The target was a DUF6922 domain-containing protein from the Parcubacteria group.

Target sequence: MKRKTMVSKKQLPEIFRPFLWWAKWGDLDVEVDKEDIIVSAVNEGSLSHWRWLIGMYGKDTIRKVLENRLASEFHPESRSLAKAIFSLSGFRHARESIH

Starting nanobody, numbered sequentially like the target: QVQLVESGGGLVQAGDSLTLSCAASGRSISNHAAGWFRQHPGKEREFVASINSDGDDTYYADSVKGRFTISRDDVKNMVYLQMNSLKPEDTAVYYCAAALVIRRGYTLTRSFYWGQGTQVTVSS

Predicted structure:
């Protein structure tokens, strides 16, 4: 049985701190703040951040979170890469034109 | 509404020290996280350092650890960056930032404020 008390449950790797600087680090919870962590890391993180996300949440969970977010929340290059890696059908539509 | 103004930048030689200051106005930033970012010519803005609203949790980019120190003075509504042992690769425009997170039921509101930047140039 895993020892889950102090070691793993609440700790994001510190490599996440540069793009989560706006949050109180000690209050971040990998389950409660899952969507904010995923969106921030997909948009600002490197491949090592994405590997951690996949290990922590699984591709299906990440895909479902991202598919419920507006495309405008992400940099264009992040959208393209996320579609490929997480097999997205797409991001949510906004009222904005296709143009 | 918060306005941030950086000062203390300039031209220095490698090995020198500088202190950057960030004056906040409009309202107190005592409940805000604060940070310093920098942008090298032709590159994306990168994280340098952050400090939480309580002042007891700081974080630094690996490239500046041991040389730079972030601090805050909430009475004066100021954020500081002490830069020691400056290197030519520290040459950049430095930006102060502040962030407030408000949770209202199921809604999270994040407000970000940025300064206009101050140039730091380190000659070899």
């Amino acid at each position: 049985m895993k020892r889950k008390t102090m070691v793993s449950k609440k700790q994001l790797p510190e490599i996440f701190r540069p793009f989560l600087w706006w949050a109180k680090w000690g209050d971040l919870d990998v389950e409660v703040d899952k969507e904010d962590i995923i969106v921030s890391a997909v948009n600002e993180g490197s491949l090592s951040h994405w590997r951690w996300l996949i290990g922590m949440y699984g591709k299906d969970t990440i895909r479902k979170v991202l598919e419920n977010r507006l495309a405008s929340e992400f940099h264009p290059e992040s959208r393209s890469l996320a579609k490929a890696i997480f097999s997205l059908s797409g991001f949510r539509h906004a009222r904005e034109s296709i143009h | 509404q918060v306005q941030l103004v950086e000062s203390g930048g300039g031209l220095v030689q490698a090995g020198d020290s500088l202190t950057l200051s960030c004056a906040a106005s409009g309202r107190s930033i005592s409940n805000h996280a604060a940070g310093w970012f920098r942008q090298h010519p032709g590159k994306e803005r990168e994280f340098v350092a952050s400090i939480n609203s309580d002042g007891d949790d700081t974080y630094y980019a690996d490239s500046v650890k041991g040389r730079f120190t972030i601090s805050r003075d909430d009475v004066k509504n100021m954020v500081y960056l002490q830069m020691n042992s400056l290197k030519p690769e520290d040459t950049a425009v430095y930006y102060c930032a502040a962030a407030l997170v408000i949770r209202r039921g199921y809604t999270l509101t994040r407000s970000f404020y940025w300064g206009q930047g101050t140039q730091v140039t380190v000659s070899s």

All structures and binding outcomes here were predicted by computer, and none was measured.

The first trial swapped asparagine 52 to histidine in the nanobody's CDR2 loop. According to the structural model, this left binding about the same. Asn52 had only grazed the target's Lys24, whereas the larger histidine ring lay against Ala23 and Lys24 and hydrogen-bonded to the Lys24 backbone. The binder's Asp57 also picked up a hydrogen bond to the backbone of target Trp25. The extra contacts brought no clear benefit, so the starting design remained the running best.

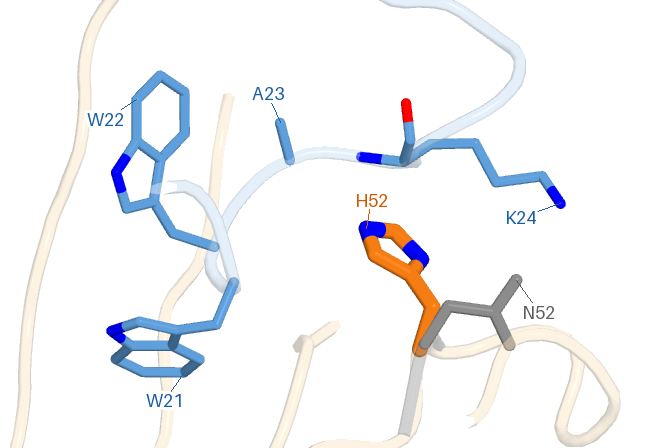
Asparagine 52 to histidine beside target Trp21, Trp22, Ala23 and Lys24, with the old side chain gray, the new one orange and the target blue. Dashes in these pictures mark polar contacts in a single prediction; the description keeps to bonds found in a majority of the models.

The next trial combined serine 50 to arginine in CDR2 with arginine 110 to threonine and phenylalanine 112 to serine in CDR3. Our model estimated that the set sharply diminished binding. Ser50 had sat at the edge of the target's Trp21, Arg110 had rested on Trp22, and Phe112 had covered both. The variant could not be placed reliably on the target. Tryptophan rings offer broad, greasy faces, so shrinking their partners while crowding in a long charged side chain was a plausible cause.

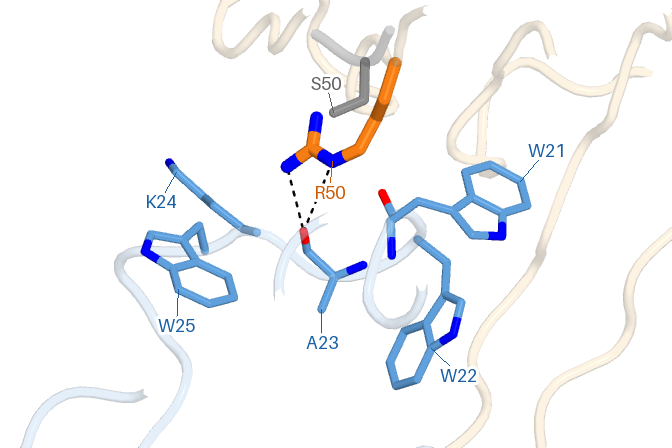
Serine 50 to arginine, with the target stretch from Trp21 to Trp25.

Aspartate 54 to glutamate, in CDR2, was tried alone. Against the running best, it likely tied on binding. Both acids formed a salt bridge with the target's Lys24, whose flexible side chain could presumably accommodate either length. Aspartate stayed.

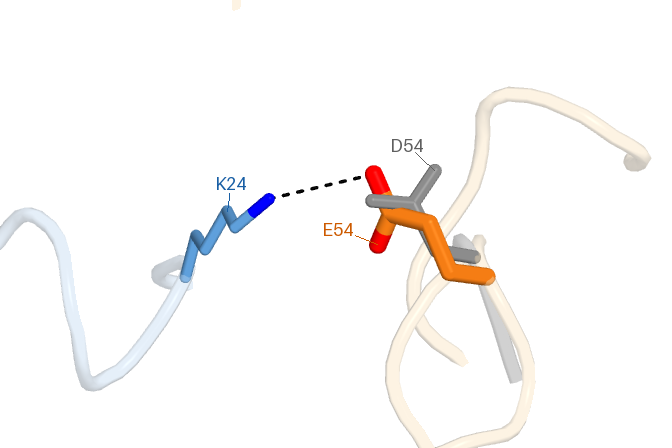
Aspartate 54 to glutamate beside target Lys24.

Next came asparagine 52 to glycine and tyrosine 59 to asparagine in CDR2, plus alanine 97 to glutamine in CDR3. According to the structural model, together they greatly decreased binding. Asn52 had contributed little contact, but Tyr59 had lain across the target's Glu14, Arg17 and Pro18 and hydrogen-bonded to the Glu14 backbone, while Ala97 had sat against Trp21. No convincing complex emerged. Losing the tyrosine ring or pushing a larger polar group toward Trp21 could each have been responsible.

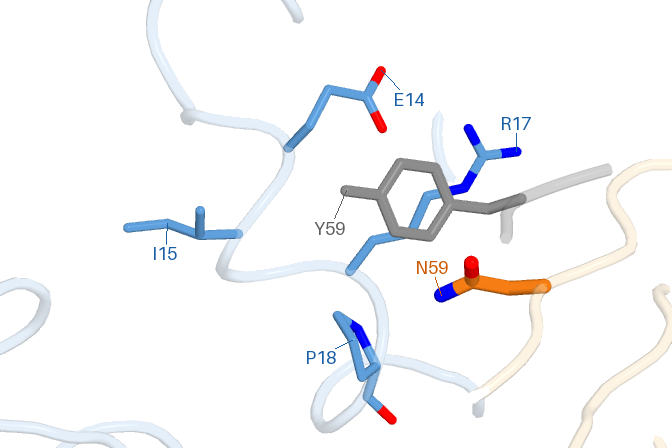
Tyrosine 59 to asparagine, with target Glu14, Ile15, Arg17 and Pro18.

Another trial took aspartate 57 to valine and threonine 58 to tyrosine in CDR2, and alanine 99 to histidine in CDR3. Our model estimated a steep drop in binding. Asp57 had formed a salt bridge with the target's Arg17, Thr58 had only brushed that residue, and Ala99 had nestled against Trp21 and Trp22. The variant's position on the target was uncertain. Valine could not supply the charge, and histidine may have been too large for the alanine's space.

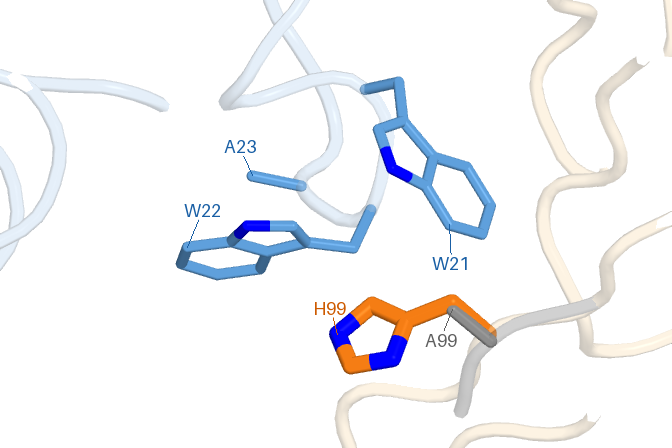
Alanine 99 to histidine, laid onto the earlier design's pose, with target Trp21, Trp22 and Ala23.

Alanine 33 to isoleucine in CDR1 was then tested with aspartate 57 to asparagine and threonine 58 to aspartate in CDR2. Against the running best, the trio likely lost on binding. Ile33 kept the alanine's contacts with target Trp21 and Trp22 and extended to Ala23 and Lys24. The binder's Phe47 and Asn52 also gained packing on Trp21 and Lys24, respectively. However, neutral Asn57 offered Arg17 only hydrogen bonds in place of the salt bridge, and Asp58 stayed too peripheral to substitute. The lost charge pairing may have outweighed the added packing, though no swap was isolated.

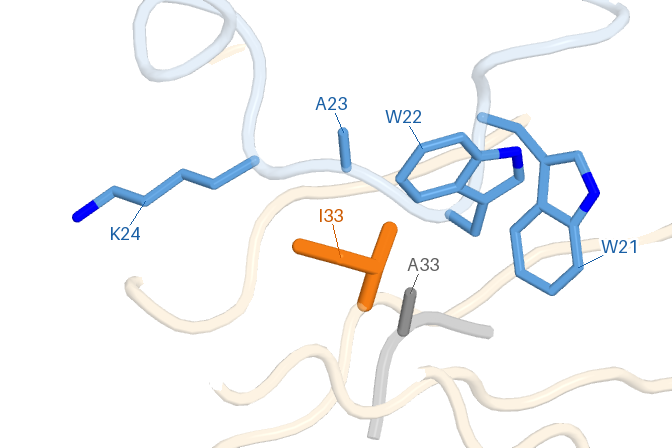
Alanine 33 to isoleucine, with target Trp21, Trp22, Ala23 and Lys24.

The following trial joined serine 50 to proline and tyrosine 59 to alanine in CDR2 with arginine 103 to tyrosine in CDR3. According to the structural model, binding fell a long way. There was no dependable bound structure to inspect. The swaps removed the Tyr59 ring from the target's Glu14, Arg17 and Pro18, along with the charge that Arg103 had paired with Asp33. Proline may also have strained the binder's backbone near target Trp21.

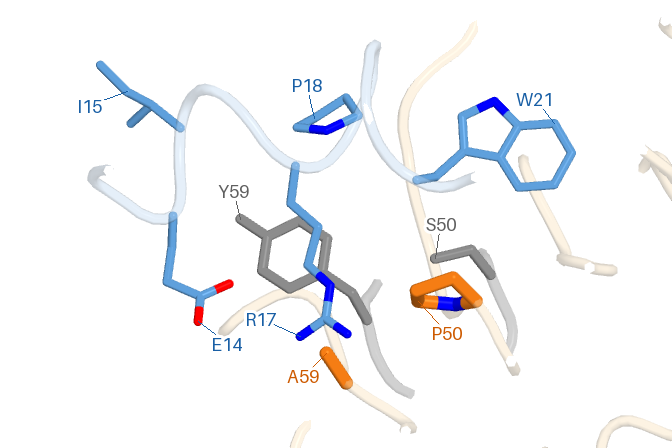
Tyrosine 59 to alanine and serine 50 to proline, with target Glu14, Ile15, Arg17, Pro18 and Trp21.

Aspartate 57 to asparagine and tyrosine 59 to histidine in CDR2 were next combined with alanine 99 to leucine in CDR3. Our model estimated that these swaps severely diminished binding. The variant found no trustworthy placement. Asparagine lacked the charge for the target's Arg17, histidine lacked tyrosine's reach toward the Glu14 backbone, and leucine added bulk beside Trp21 and Trp22. Even chemically related replacements seemed costly when made together.

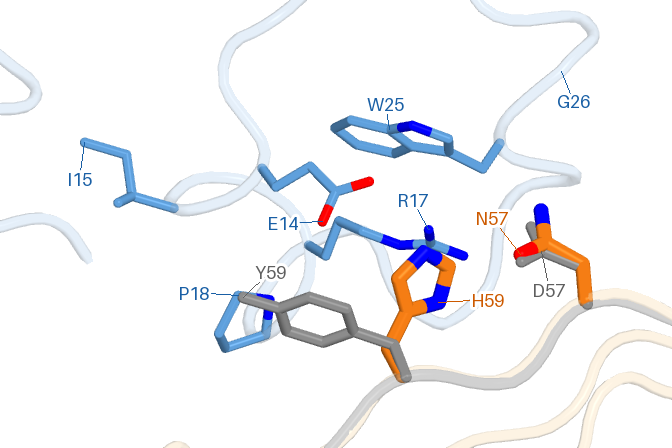
Tyrosine 59 to histidine and aspartate 57 to asparagine, laid onto the earlier design's pose, with target Glu14, Ile15, Arg17, Pro18, Trp25 and Gly26.

Valine 101 to glutamate was a single swap in CDR3. Against the running best, it likely won on binding. Val101 had leaned on the target's Trp22, but Glu101 lay against Lys24 and the binder shifted. Neighboring Ile102 now packed against Trp22 and made backbone-to-backbone hydrogen bonds with Trp22 and Lys24, while Ala99 lost touch with Trp22. An acid suits the surroundings of a lysine, but no salt bridge appeared, so the benefit may have come from reseating the loop. This design became the running best.

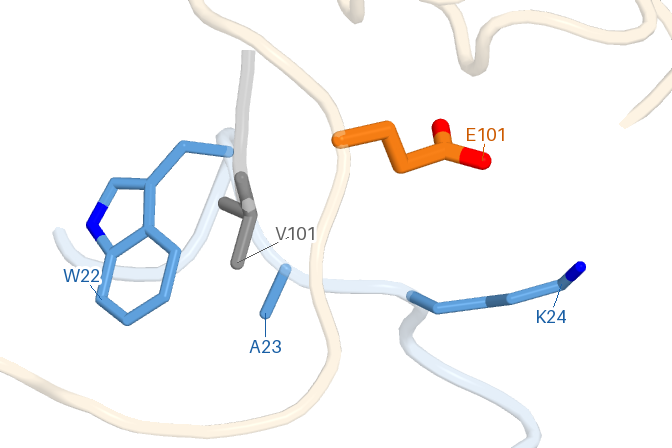
Valine 101 to glutamate, with the old binder laid onto the new pose, beside target Trp22, Ala23 and Lys24.

Asparagine 52 to histidine in CDR2 was then tried on the Glu101 design. According to the structural model, it decreased binding. Asn52 had no stable contact here. His52 reached the target's Lys24 and the binder's Phe47 gained Trp21, but Glu101 left Lys24 and Ile102 lost its backbone hydrogen bonds. In this setting, histidine apparently competed with CDR3 for the same stretch of target. Asparagine stayed.

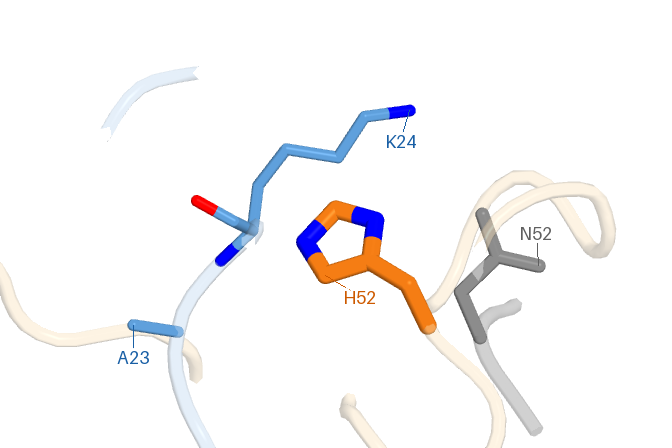
Asparagine 52 to histidine in the Glu101 design, with target Ala23 and Lys24.

The next swap was glycine 105 to phenylalanine in CDR3. Our model estimated that it did not appreciably change binding. The backbone hydrogen bond from this position to the target's Asp36 survived, and the new ring packed against that residue. Meanwhile, the binder's Tyr106 lost its packing on Asp36 and Ile102 lost its backbone bond to Trp22. The gains and losses seemed to cancel, and glycine was retained.

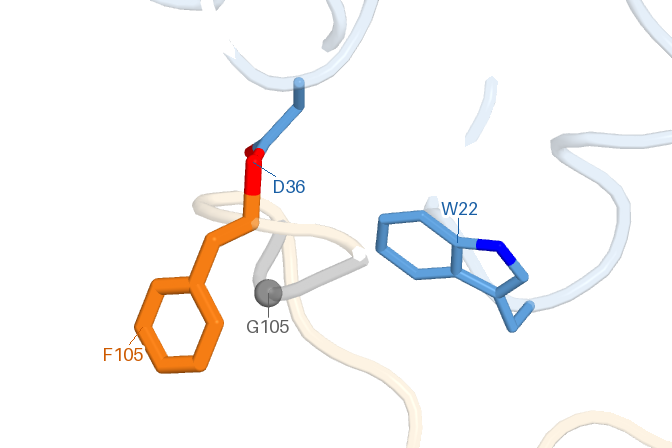
Glycine 105 to phenylalanine, with target Trp22 and Asp36.

Aspartate 57 to glycine in CDR2 came next, alongside tyrosine 106 to phenylalanine and phenylalanine 112 to tyrosine in CDR3. Against the running best, the combination likely lost on binding by a wide margin. Gly57 gave up the salt bridge to the target's Arg17. Tyr106 had touched Trp22, Asp36, Val39 and Ser40 and hydrogen-bonded to the target's Glu44, whereas Phe106, lacking the hydroxyl, merely skimmed Asp36. Tyr112 kept Trp22 but let go of Trp21. The binder's Arg103 also lost its links to Asp27 and Asp33, and Leu108 left Phe74. With losses so widespread, no single swap could be blamed.

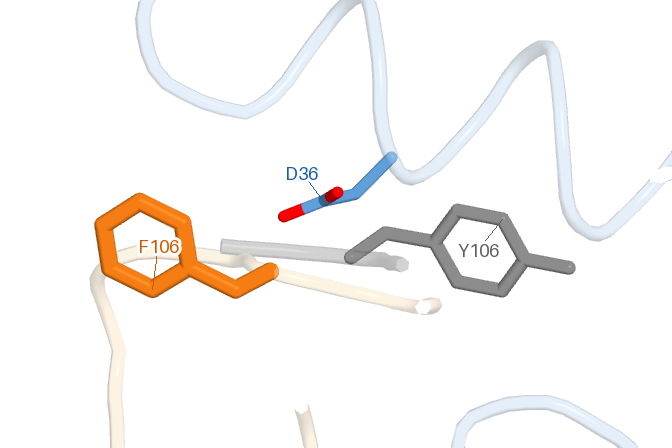
Tyrosine 106 to phenylalanine, with the old binder laid onto the new pose, beside target Asp36.

Leucine 100 to proline followed, also in CDR3. According to the structural model, binding was essentially unaffected. Neither residue did more than brush the target's Trp22. Further along the binder loop, Arg104 took over Arg103's hydrogen bond to the Asp27 backbone, while Arg103's salt bridge to Asp33 and Leu108's contact with His75 disappeared. The loop seemed to tolerate the rigid proline by rearranging, and the running best stood.

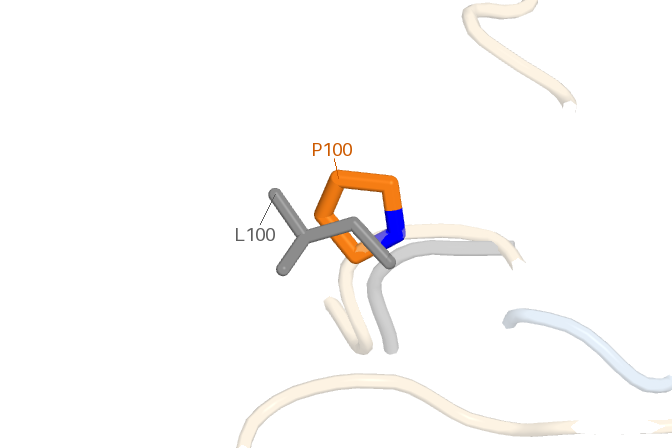
Leucine 100 to proline, with no target residue close enough to be drawn.

Another CDR3 trial swapped isoleucine 102 to leucine. Our model estimated little change in binding. Leucine preserved the backbone hydrogen bonds to the target's Trp22 and Lys24 but not the packing on Trp22, and the binder's Arg104 gained contact with Asp33. The main chain appeared to matter more here than the side chain's branching. Isoleucine stayed.

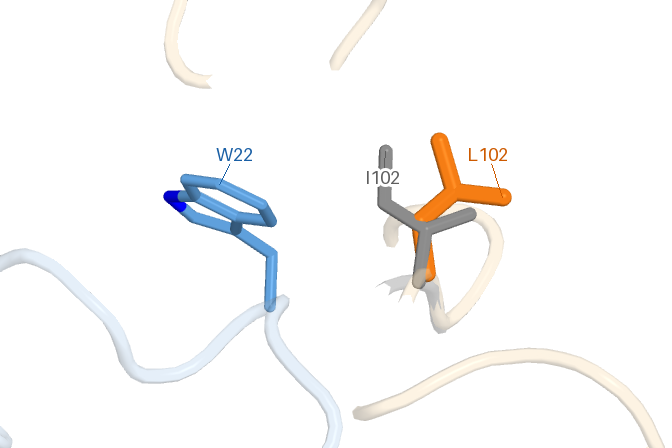
Isoleucine 102 to leucine beside target Trp22.

Leucine 108 to lysine was then tested in the same loop. Against the running best, it likely tied on binding. Leu108 had rested on the target's Glu73, Phe74 and His75, while lysine left that patch and sat near the like-charged Arg69. The binder's Arg103 moved its salt bridge from Asp33 to Asp27, Arg104 gained Val32, and Tyr106 lost Val39. These contacts did not clearly explain the tie, though they suggested that the patch was dispensable. The swap was not kept.

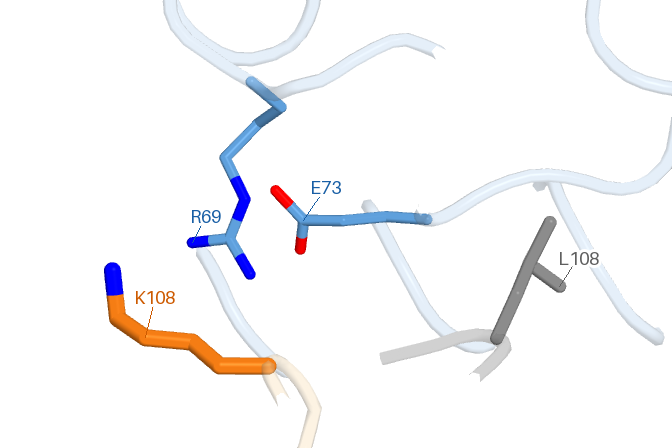
Leucine 108 to lysine, with the old binder laid onto the new pose, near target Arg69 and Glu73.

A further trial combined asparagine 52 to histidine in CDR2 with tyrosine 106 to arginine and phenylalanine 112 to leucine in CDR3. According to the structural model, together they increased binding. The binder shifted, and where Asn52 had made no lasting contact, His52 packed against the target's Ala23 and Lys24 and hydrogen-bonded to the backbone of Trp22, Ala23 and Lys24. Arg106 gave up the tyrosine's broad contacts and only grazed Val32 and Asp36. Leu112 kept Trp21 but released Trp22.

Elsewhere in the binder, Phe47 and Ser50 closed onto Trp21 and Ala99 regained Trp22, while Glu101 lost its packing on Lys24 and Ile102 came away from Trp22. Histidine alone had not helped in either earlier trial, so the CDR3 swaps may have let it settle differently, though the credit belonged to the whole set. All three were carried forward.

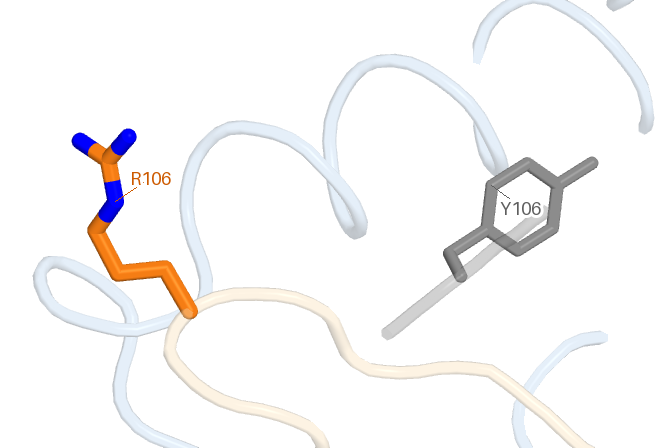
Tyrosine 106 to arginine, with the old binder laid onto the new pose and no target residue close enough to be drawn.

That design, carrying His52, Glu101, Arg106 and Leu112, was the best overall. Its interface was modelled with confidence, and it was predicted to bind far better than the starting nanobody.

Final sequence: QVQLVESGGGLVQAGDSLTLSCAASGRSISNHAAGWFRQHPGKEREFVASIHSDGDDTYYADSVKGRFTISRDDVKNMVYLQMNSLKPEDTAVYYCAAALEIRRGRTLTRSLYWGQGTQVTVSS

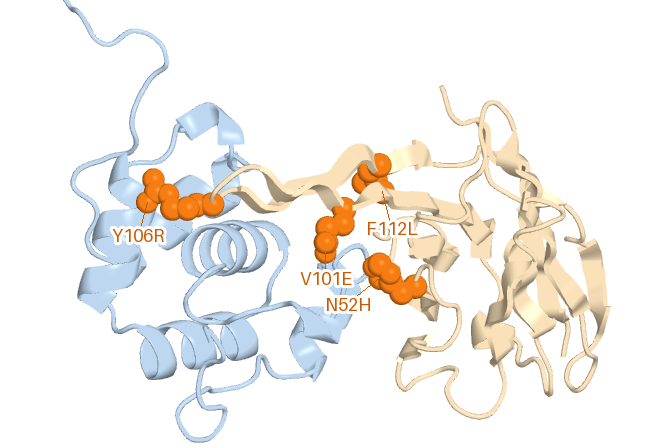
The whole final complex, with the target pale blue, the binder pale orange and the side chains that differ from the start as orange spheres.

The predictions favored a binder that enclosed the target's Trp21 and Trp22. Small side chains at binder positions 33, 50, 97 and 99 sat close to these rings, surrounded by framework Phe37 and Phe47, Leu108, Arg110 and hydrophobic Leu112. The adjoining target backbone, through Lys24, suited hydrogen-bonding partners, supplied in the end by His52 and Glu101. Glutamate 101 was the only swap predicted to help on its own, while histidine 52 depended on its company.

On the flanks, the predictions favored tyrosine at binder position 59 over target Glu14, Arg17 and Pro18, and aspartate at 57 opposite Arg17. Arg103 paired with target Asp33, although that bridge could be lost at little predicted cost. Single swaps at 54, 100, 102, 105 and 108 made little difference. The modelled outcomes argued against replacing Tyr59, removing the charge at 57, or enlarging the small residues beside the tryptophans, with the caveat that those swaps were only ever tested in combinations.